# Side-chain replacements in a nanobody modelled against a DUF3892 protein

The target is a DUF3892 domain-containing protein from Lentilactobacillus hilgardii.

Target sequence: MEYQIIAIHLNQRSKSKKITKVRLSNGEVQTAFLIAANLMNHDKYYYVIHDAASTKFPIKCDYTIYGTPFIKTVARDTNSKDDLLKLPKF

Starting nanobody (VHH), numbered sequentially along the chain: QVQLVEYGGGSVQAGGYLRLSCVASGSIFRTHILGWYRQAPGKERELVASISTRDVILYADSVKGRFTISRDNAKNTVYLQMNSLKPEDTAVYYCAALDRETAEIDYWGQGTQVTVSS

Predicted starting complex, target first:
Amino acid sequence: MEYQIIAIHLNQRSKSKKITKVRLSNGEVQTAFLIAANLMNHDKYYYVIHDAASTKFPIKCDYTIYGTPFIKTVARDTNSKDDLLKLPKF
Amino acid sequence: QVQLVEYGGGSVQAGGYLRLSCVASGSIFRTHILGWYRQAPGKERELVASISTRDVILYADSVKGRFTISRDNAKNTVYLQMNSLKPEDTAVYYCAALDRETAEIDYWGQGTQVTVSS
């Protein structure tokens, strides 16, 4: 399956404010844990920055030093901003 | 005070297998993602496998295909079946309870030693 992320939810319990939930274009809300598991099962997730001529930007799962999963954009350079964080918040 | 208790650690030769058990309090078992983490000497603690209340499962790449996580709702217990064990699997294994929304760890078990000799 391929899913489009249209909004994100930031963890309010953590100083780093990691993305813990997302809203998909189909209306579904998924947690970072479910996304990590689906990525392992070869599902794909993407977001877009500009509506009219949108390039699909992939995401990946990463882990804290204690192994807690969180999602982030695939890095494009060493100093790239996390463009995923620019999506609408809910 | 004690929310998670691990059982089943021990010593085994390479190629062998072990099954770990983690008994959780009923409230934690029903409300949390349960998982196994491990810490080898000189290394940081890492995720091995986790399972949600709806049987969504996540494995670390290093154990995929060799380890199986499962849960027994009647016993409030999560199992880690470890097959084809290797010396690099030697570590203290911890049960953990993760928040369902954030996957941050709310509780740790005390740990059980697994030693795999060549």

All structures and binding outcomes are predictions from modelled complexes, not measurements.

## 1. R100I

R100I is expected to leave the strength of the complex about unchanged from the template, the best design so far, which here is the starting nanobody. The replacement trades a positive charge in CDR3 for a branched hydrocarbon. Neither version settles into a reliable position on the target, so no contacts can be compared. R100 stays.

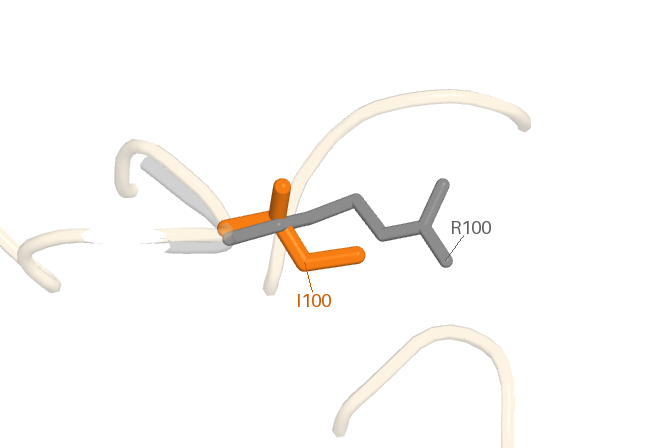
R100I, with no target residue near enough to draw; in the close-ups, old side chains are gray, new ones orange and target residues blue. Each close-up shows one of several predicted models, with close polar atoms joined by dashes; the description keeps to bonds found in a majority of the models.

## 2. L58F/D106H

With L58F/D106H, the binder likely ranks below the template. One replacement puts an aromatic ring in CDR2, and the other removes a negative charge from CDR3. The binding geometry remains uncertain, and the loss cannot be assigned to either change. Both are dropped.

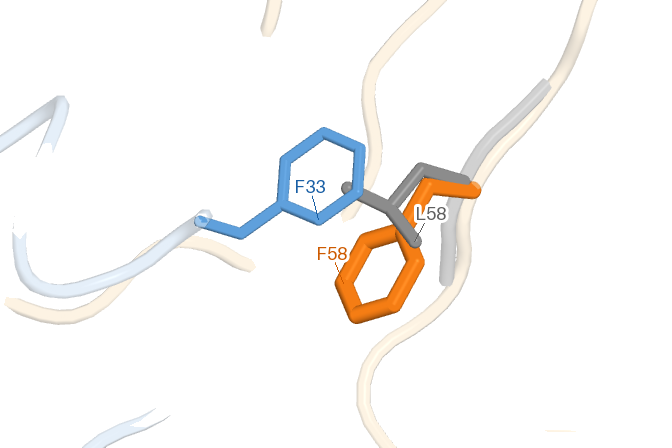
L58F near target F33, with the old binder laid onto the new pose.

## 3. V56I

No effect on affinity is expected from V56I. It adds one carbon to a CDR2 side chain while keeping it branched and nonpolar. The model still cannot place the binder with confidence, and the template keeps V56.

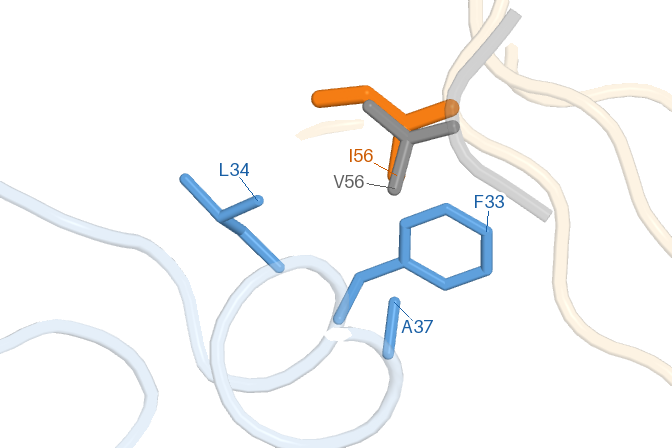
V56I with target F33, L34 and A37.

## 4. I57W/E101H

With I57W/E101H in place, the binder is predicted to underperform the template. CDR2 gains a bulky indole and CDR3 loses a carboxylate. Without a dependable pose before or after, the contacts offer no explanation, and neither replacement is kept.

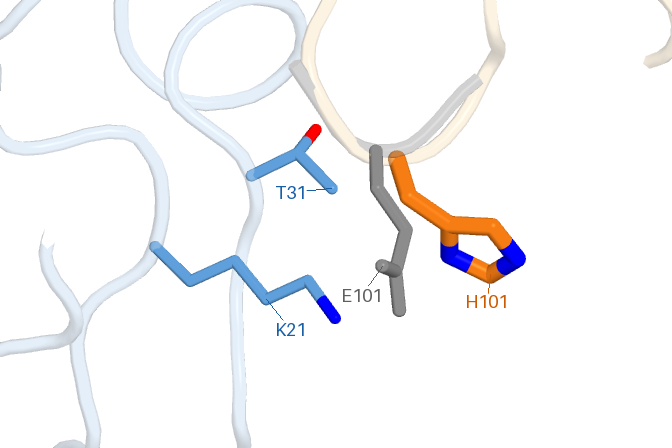
E101H with target K21 and T31.

## 5. Y59P

Y59P is expected to strengthen the complex. The binder now adopts a credible pose, in which P59 of CDR2 rests against M40 of a target helix. Binder I33, S50, V56 and L58 gather around target F33 on the same helix.

Proline offers a compact nonpolar surface suited to methionine, and it also restricts the backbone. Either property could help, although the earlier pose is too uncertain to show what the tyrosine was doing. Y59P enters the template.

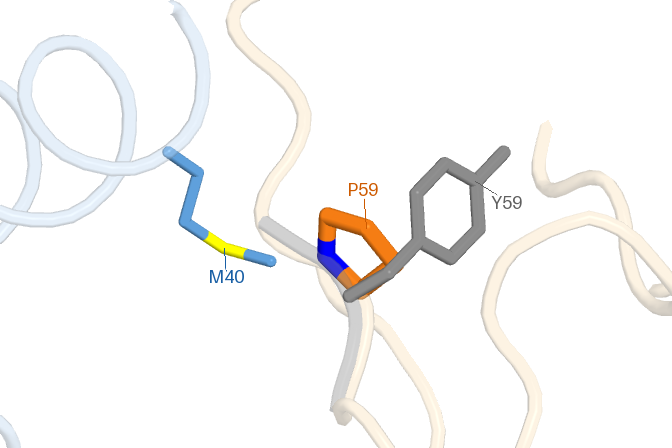
Y59P with target M40.

## 6. I33V

With I33V, the binder likely ranks far below the template. In CDR1, binder I33 lies against the ring of target F33. Valine is only one carbon smaller, yet the complex loses its defined pose. This suggests that the contact depends on the full reach of isoleucine, which is retained.

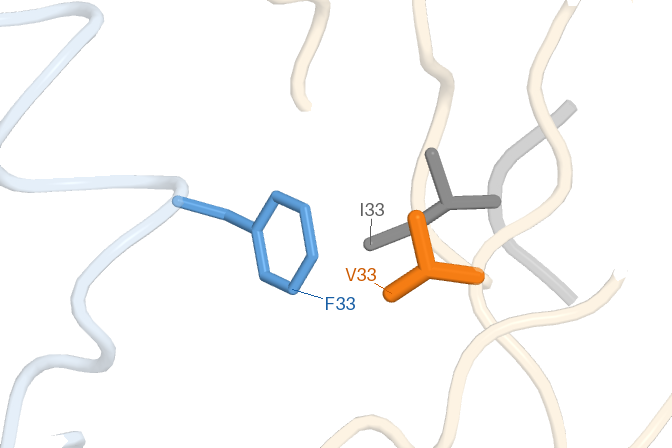
Binder replacement I33V beside target F33.

## 7. S52Y

The predicted effect of S52Y on affinity is detrimental. S52, in CDR2, only grazes target F33, and with tyrosine there the binder no longer docks reliably. An aromatic partner might seem to suit phenylalanine, but a ring this large may not fit among the binder residues already around it. The replacement is discarded.

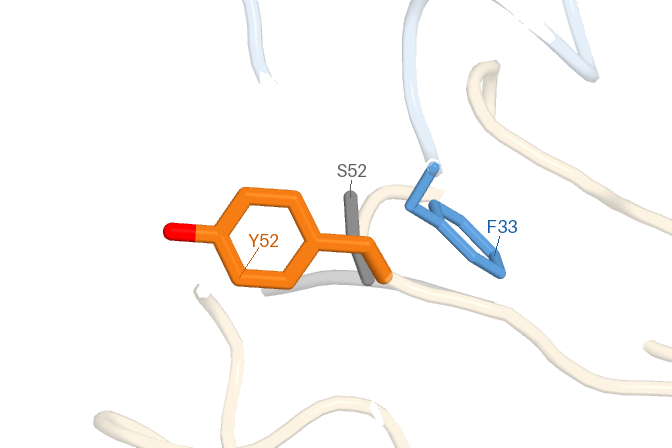
S52Y with target F33.

## 8. I105L

With I105L in place, the binder is predicted to match the template. I105 of CDR3 brushes Y66 in a target loop, whereas its isomer leucine makes no lasting contact. So marginal an interaction apparently contributes little, and I105 stays.

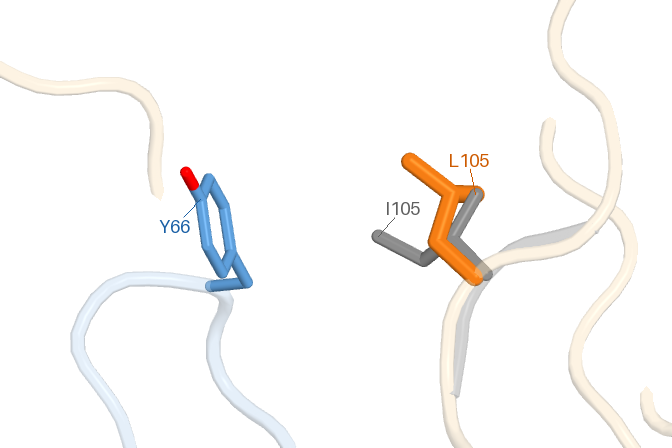
I105L with target Y66.

## 9. S50F

S50F is expected to weaken the complex greatly. The small S50 of CDR2 sits against target F33, and the phenylalanine variant has no trustworthy pose. The likely cause is crowding, since the added ring may claim space that the target's own ring needs. The template keeps serine.

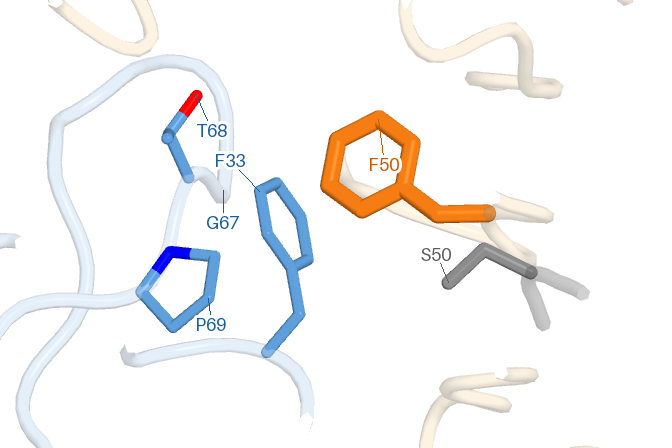
S50F with target F33, G67, T68 and P69.

## 10. L58V

With L58V, the binder likely falls far below the template. L58 of CDR2 covers both F33 and A36 on the target helix, and the pose becomes uncertain once it is shortened. Valine is nonpolar too, but it branches closer to the backbone and probably cannot span the same surface. L58 is retained.

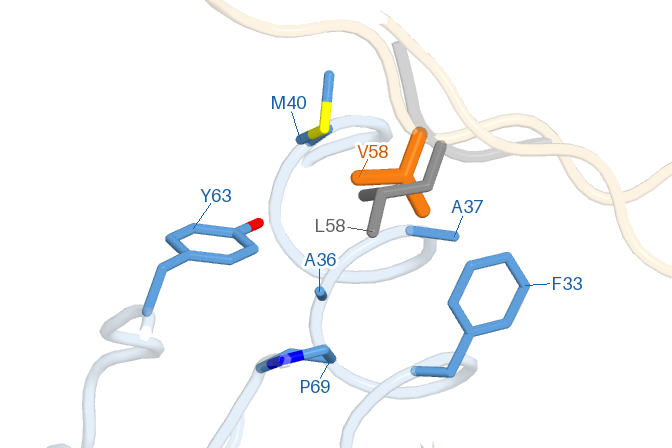
L58V with target F33, A36, A37, M40, Y63 and P69.

## 11. V56Q/P59W

No net effect on affinity is expected from V56Q/P59W. In CDR2, Q56 keeps the valine's contact with target L34 but gives up F33, while W59 takes over from proline against M40. Elsewhere, binder S52 closes on target F33 and binder L58 reaches M40 and P69. In the framework, Y37 loses its hydrogen bond to the backbone of target Y66, and K64 leaves target M40.

These gains and losses may cancel. Proline is evidently not the only workable residue at position 59, at least alongside Q56. Neither replacement is carried forward.

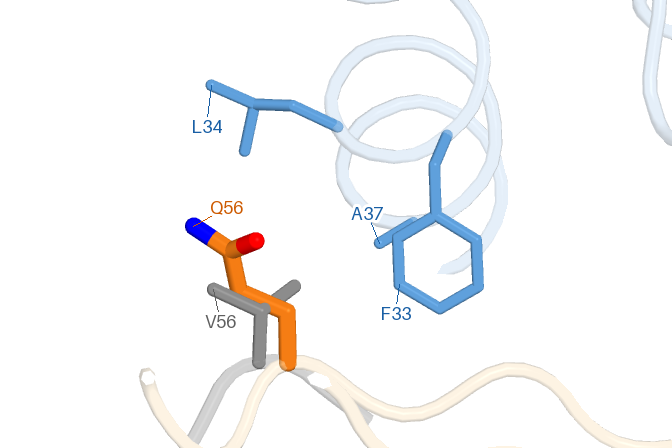
V56Q with target F33, L34 and A37.

## 12. S52D/T102E

With S52D/T102E in place, the binder is predicted to outperform the template. In CDR2, D52 makes fuller contact with target F33 than serine does. In CDR3, T102 only skims target N11, T20, T68 and P69. E102 instead hydrogen-bonds to H9 and T20 on the target's strands and to the backbone of Q12, and it lies along N11 and R13 in the adjoining loop. Binder E104 also gains contact with target R13.

A carboxylate on a longer side chain is well suited to reaching these hydrogen-bond donors, and the nearby arginine should favor its charge. Because the replacements arrive together, their shares of the gain are unknown. Both enter the template.

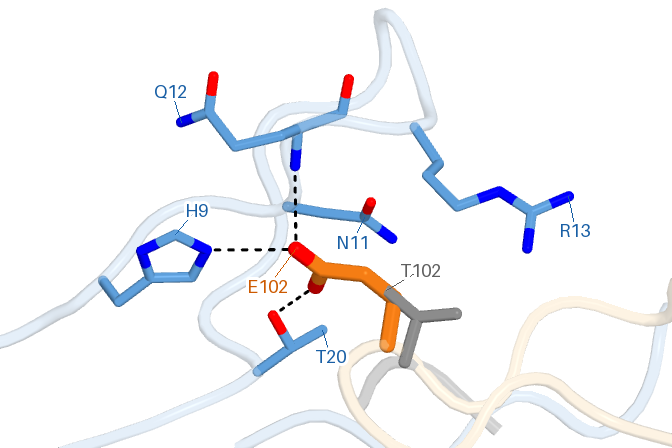
T102E with target H9, N11, Q12, R13 and T20.

## 13. S50P/I51R

S50P/I51R is expected to weaken the complex. In the template, S50 rests on target F33 and I51 touches it lightly, but neither new CDR2 residue holds a contact with the target. The pose shifts: binder D52 and V56 leave F33, and V56 moves from target L34 to A37. Binder Y37 picks up target Y66, and binder A103 meets F33.

The new contacts apparently do not make up for the disturbed fit of CDR2 on the helix. A backbone constraint from proline or the bulk and charge of arginine could be responsible. Both are dropped.

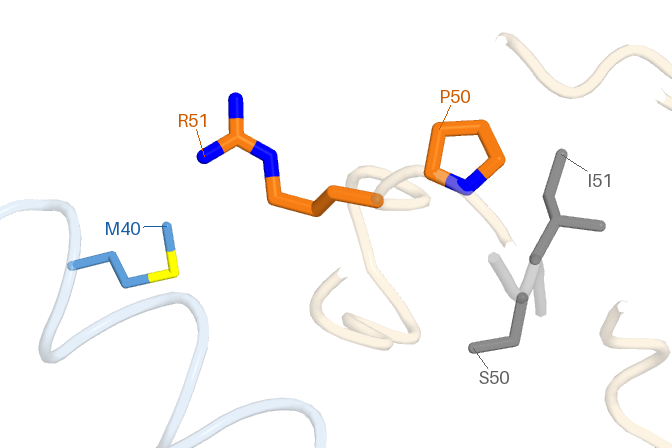
S50P/I51R with target M40, the old binder laid onto the new pose.

## 14. E102Y

With E102Y, the binder likely ranks far below the template. Tyrosine still lies against target N11 and R13, and its backbone hydrogen-bonds to N11, but the glutamate's bonds to H9, T20 and the Q12 backbone are gone. Binder D99 also loses target R13 and binder A103 loses P69, while binder L98 gains T68.

Covering this polar site appears to be a poor substitute for satisfying its donors with a carboxylate. E102 stays.

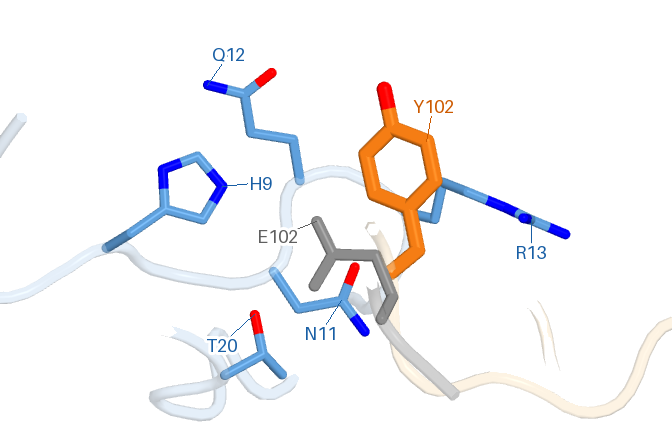
E102Y with target H9, N11, Q12, R13 and T20.

## 15. A103L

The predicted effect of A103L on affinity is beneficial. A103 of CDR3 touches target P69 and forms a backbone hydrogen bond to T68. Leucine gives up that bond but keeps P69 and extends to A32 and F33 on the helix. Binder Y37 gains contact with target G67, and binder L98 and I105 with T68. Binder S50 loses its contact with F33, and D99 its packing against target R13.

The larger side chain probably fills a nonpolar space between the helix and P69, burying enough surface to outweigh these losses. A103L enters the template.

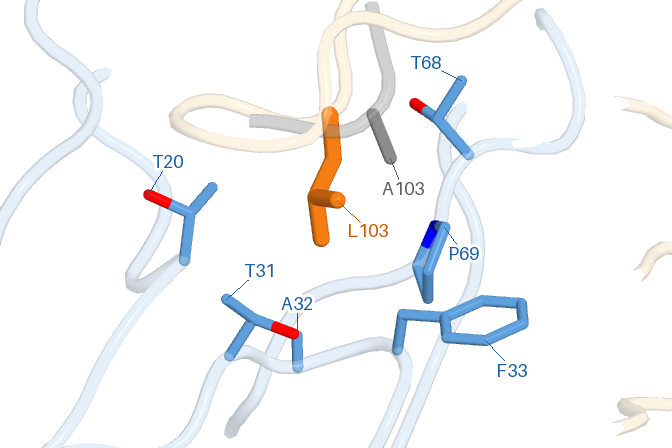
A103L with target T20, T31, A32, F33, T68 and P69.

## 16. E101V

With E101V in place, the binder is predicted to underperform the template. E101 of CDR3 forms a salt bridge with K21 on a target strand, whereas the short, uncharged valine only grazes T20 and K21. Framework residue L47 also loses target Y63.

The missing charge pair is the simplest explanation. It would also fit step 4, although E101H is not tested alone there. E101 is retained.

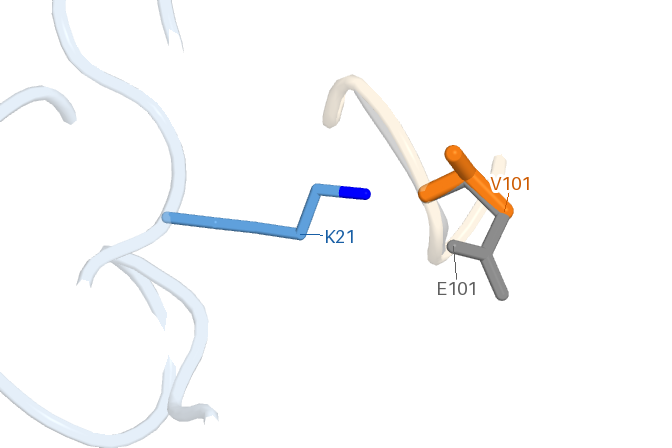
E101V with target K21.

## 17. E102I

E102I is expected to weaken the complex greatly. Isoleucine has no side-chain polar atoms to maintain the bonds to target H9, T20 and the Q12 backbone, and it makes only faint contact with N11 and T20. Binder D106 loses its salt bridge to target R13, although binder S50 regains F33.

Aromatic and aliphatic replacements both fare poorly at this CDR3 position, which points to a need for glutamate's charge and hydrogen bonding. E102 remains.

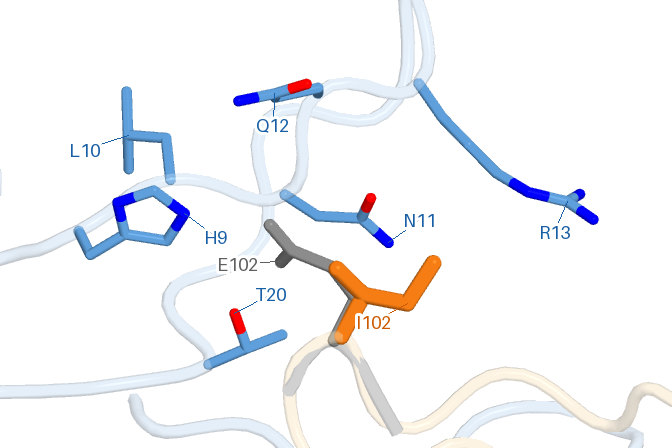
E102I with target H9, L10, N11, Q12, R13 and T20.

## 18. V56I

With V56I, the binder likely ranks alongside the template. This repeats step 3, now with a defined pose. Valine and isoleucine both lie against target F33 and L34, so the extra carbon in CDR2 finds no new partner. V56 stays.

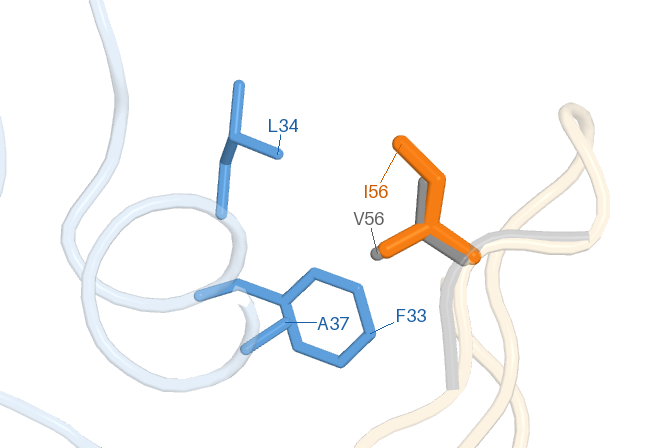
V56I with target F33, L34 and A37.

## The resulting design

The best design is the template from step 15, which carries S52D/Y59P/T102E/A103L. It is predicted to bind far better than the starting nanobody, with moderate confidence in the modelled interface.

Final sequence: QVQLVEYGGGSVQAGGYLRLSCVASGSIFRTHILGWYRQAPGKERELVASIDTRDVILPADSVKGRFTISRDNAKNTVYLQMNSLKPEDTAVYYCAALDREELEIDYWGQGTQVTVSS

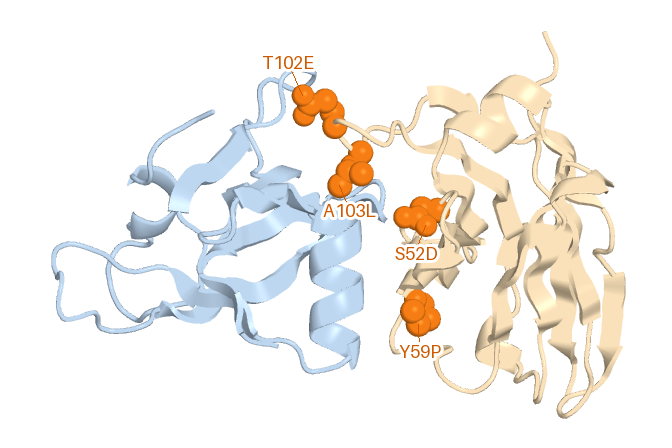
The whole final complex, with the target pale blue, the binder pale orange and the side chains that differ from the start as orange spheres.

## What the target wants from a binder

On the target helix, the predictions favor closely fitted, mostly nonpolar side chains around F33. Binder I33 and L58 need their full length, and leucine at 103 links A32 and F33 to P69. Position 56 accepts valine or isoleucine, and proline at 59 suits target M40. Positions 50 and 52 do best with small residues, here serine and aspartate. Binder Y37, L47, L98 and I105 add contacts along target Y63, G67 and T68.

At the neighboring polar site, the predictions favor an acidic CDR3. Binder E102 hydrogen-bonds to target H9, T20 and the Q12 backbone, and E101 pairs with target K21. Binder D99 and D106 form salt bridges with target R13, while E104 hydrogen-bonds to target N11.

The changes to avoid, by these predictions, are shortening I33 or L58, placing aromatic rings at 50 or 52, combining S50P with I51R, and exchanging the glutamate at 101 or 102 for a hydrophobic side chain.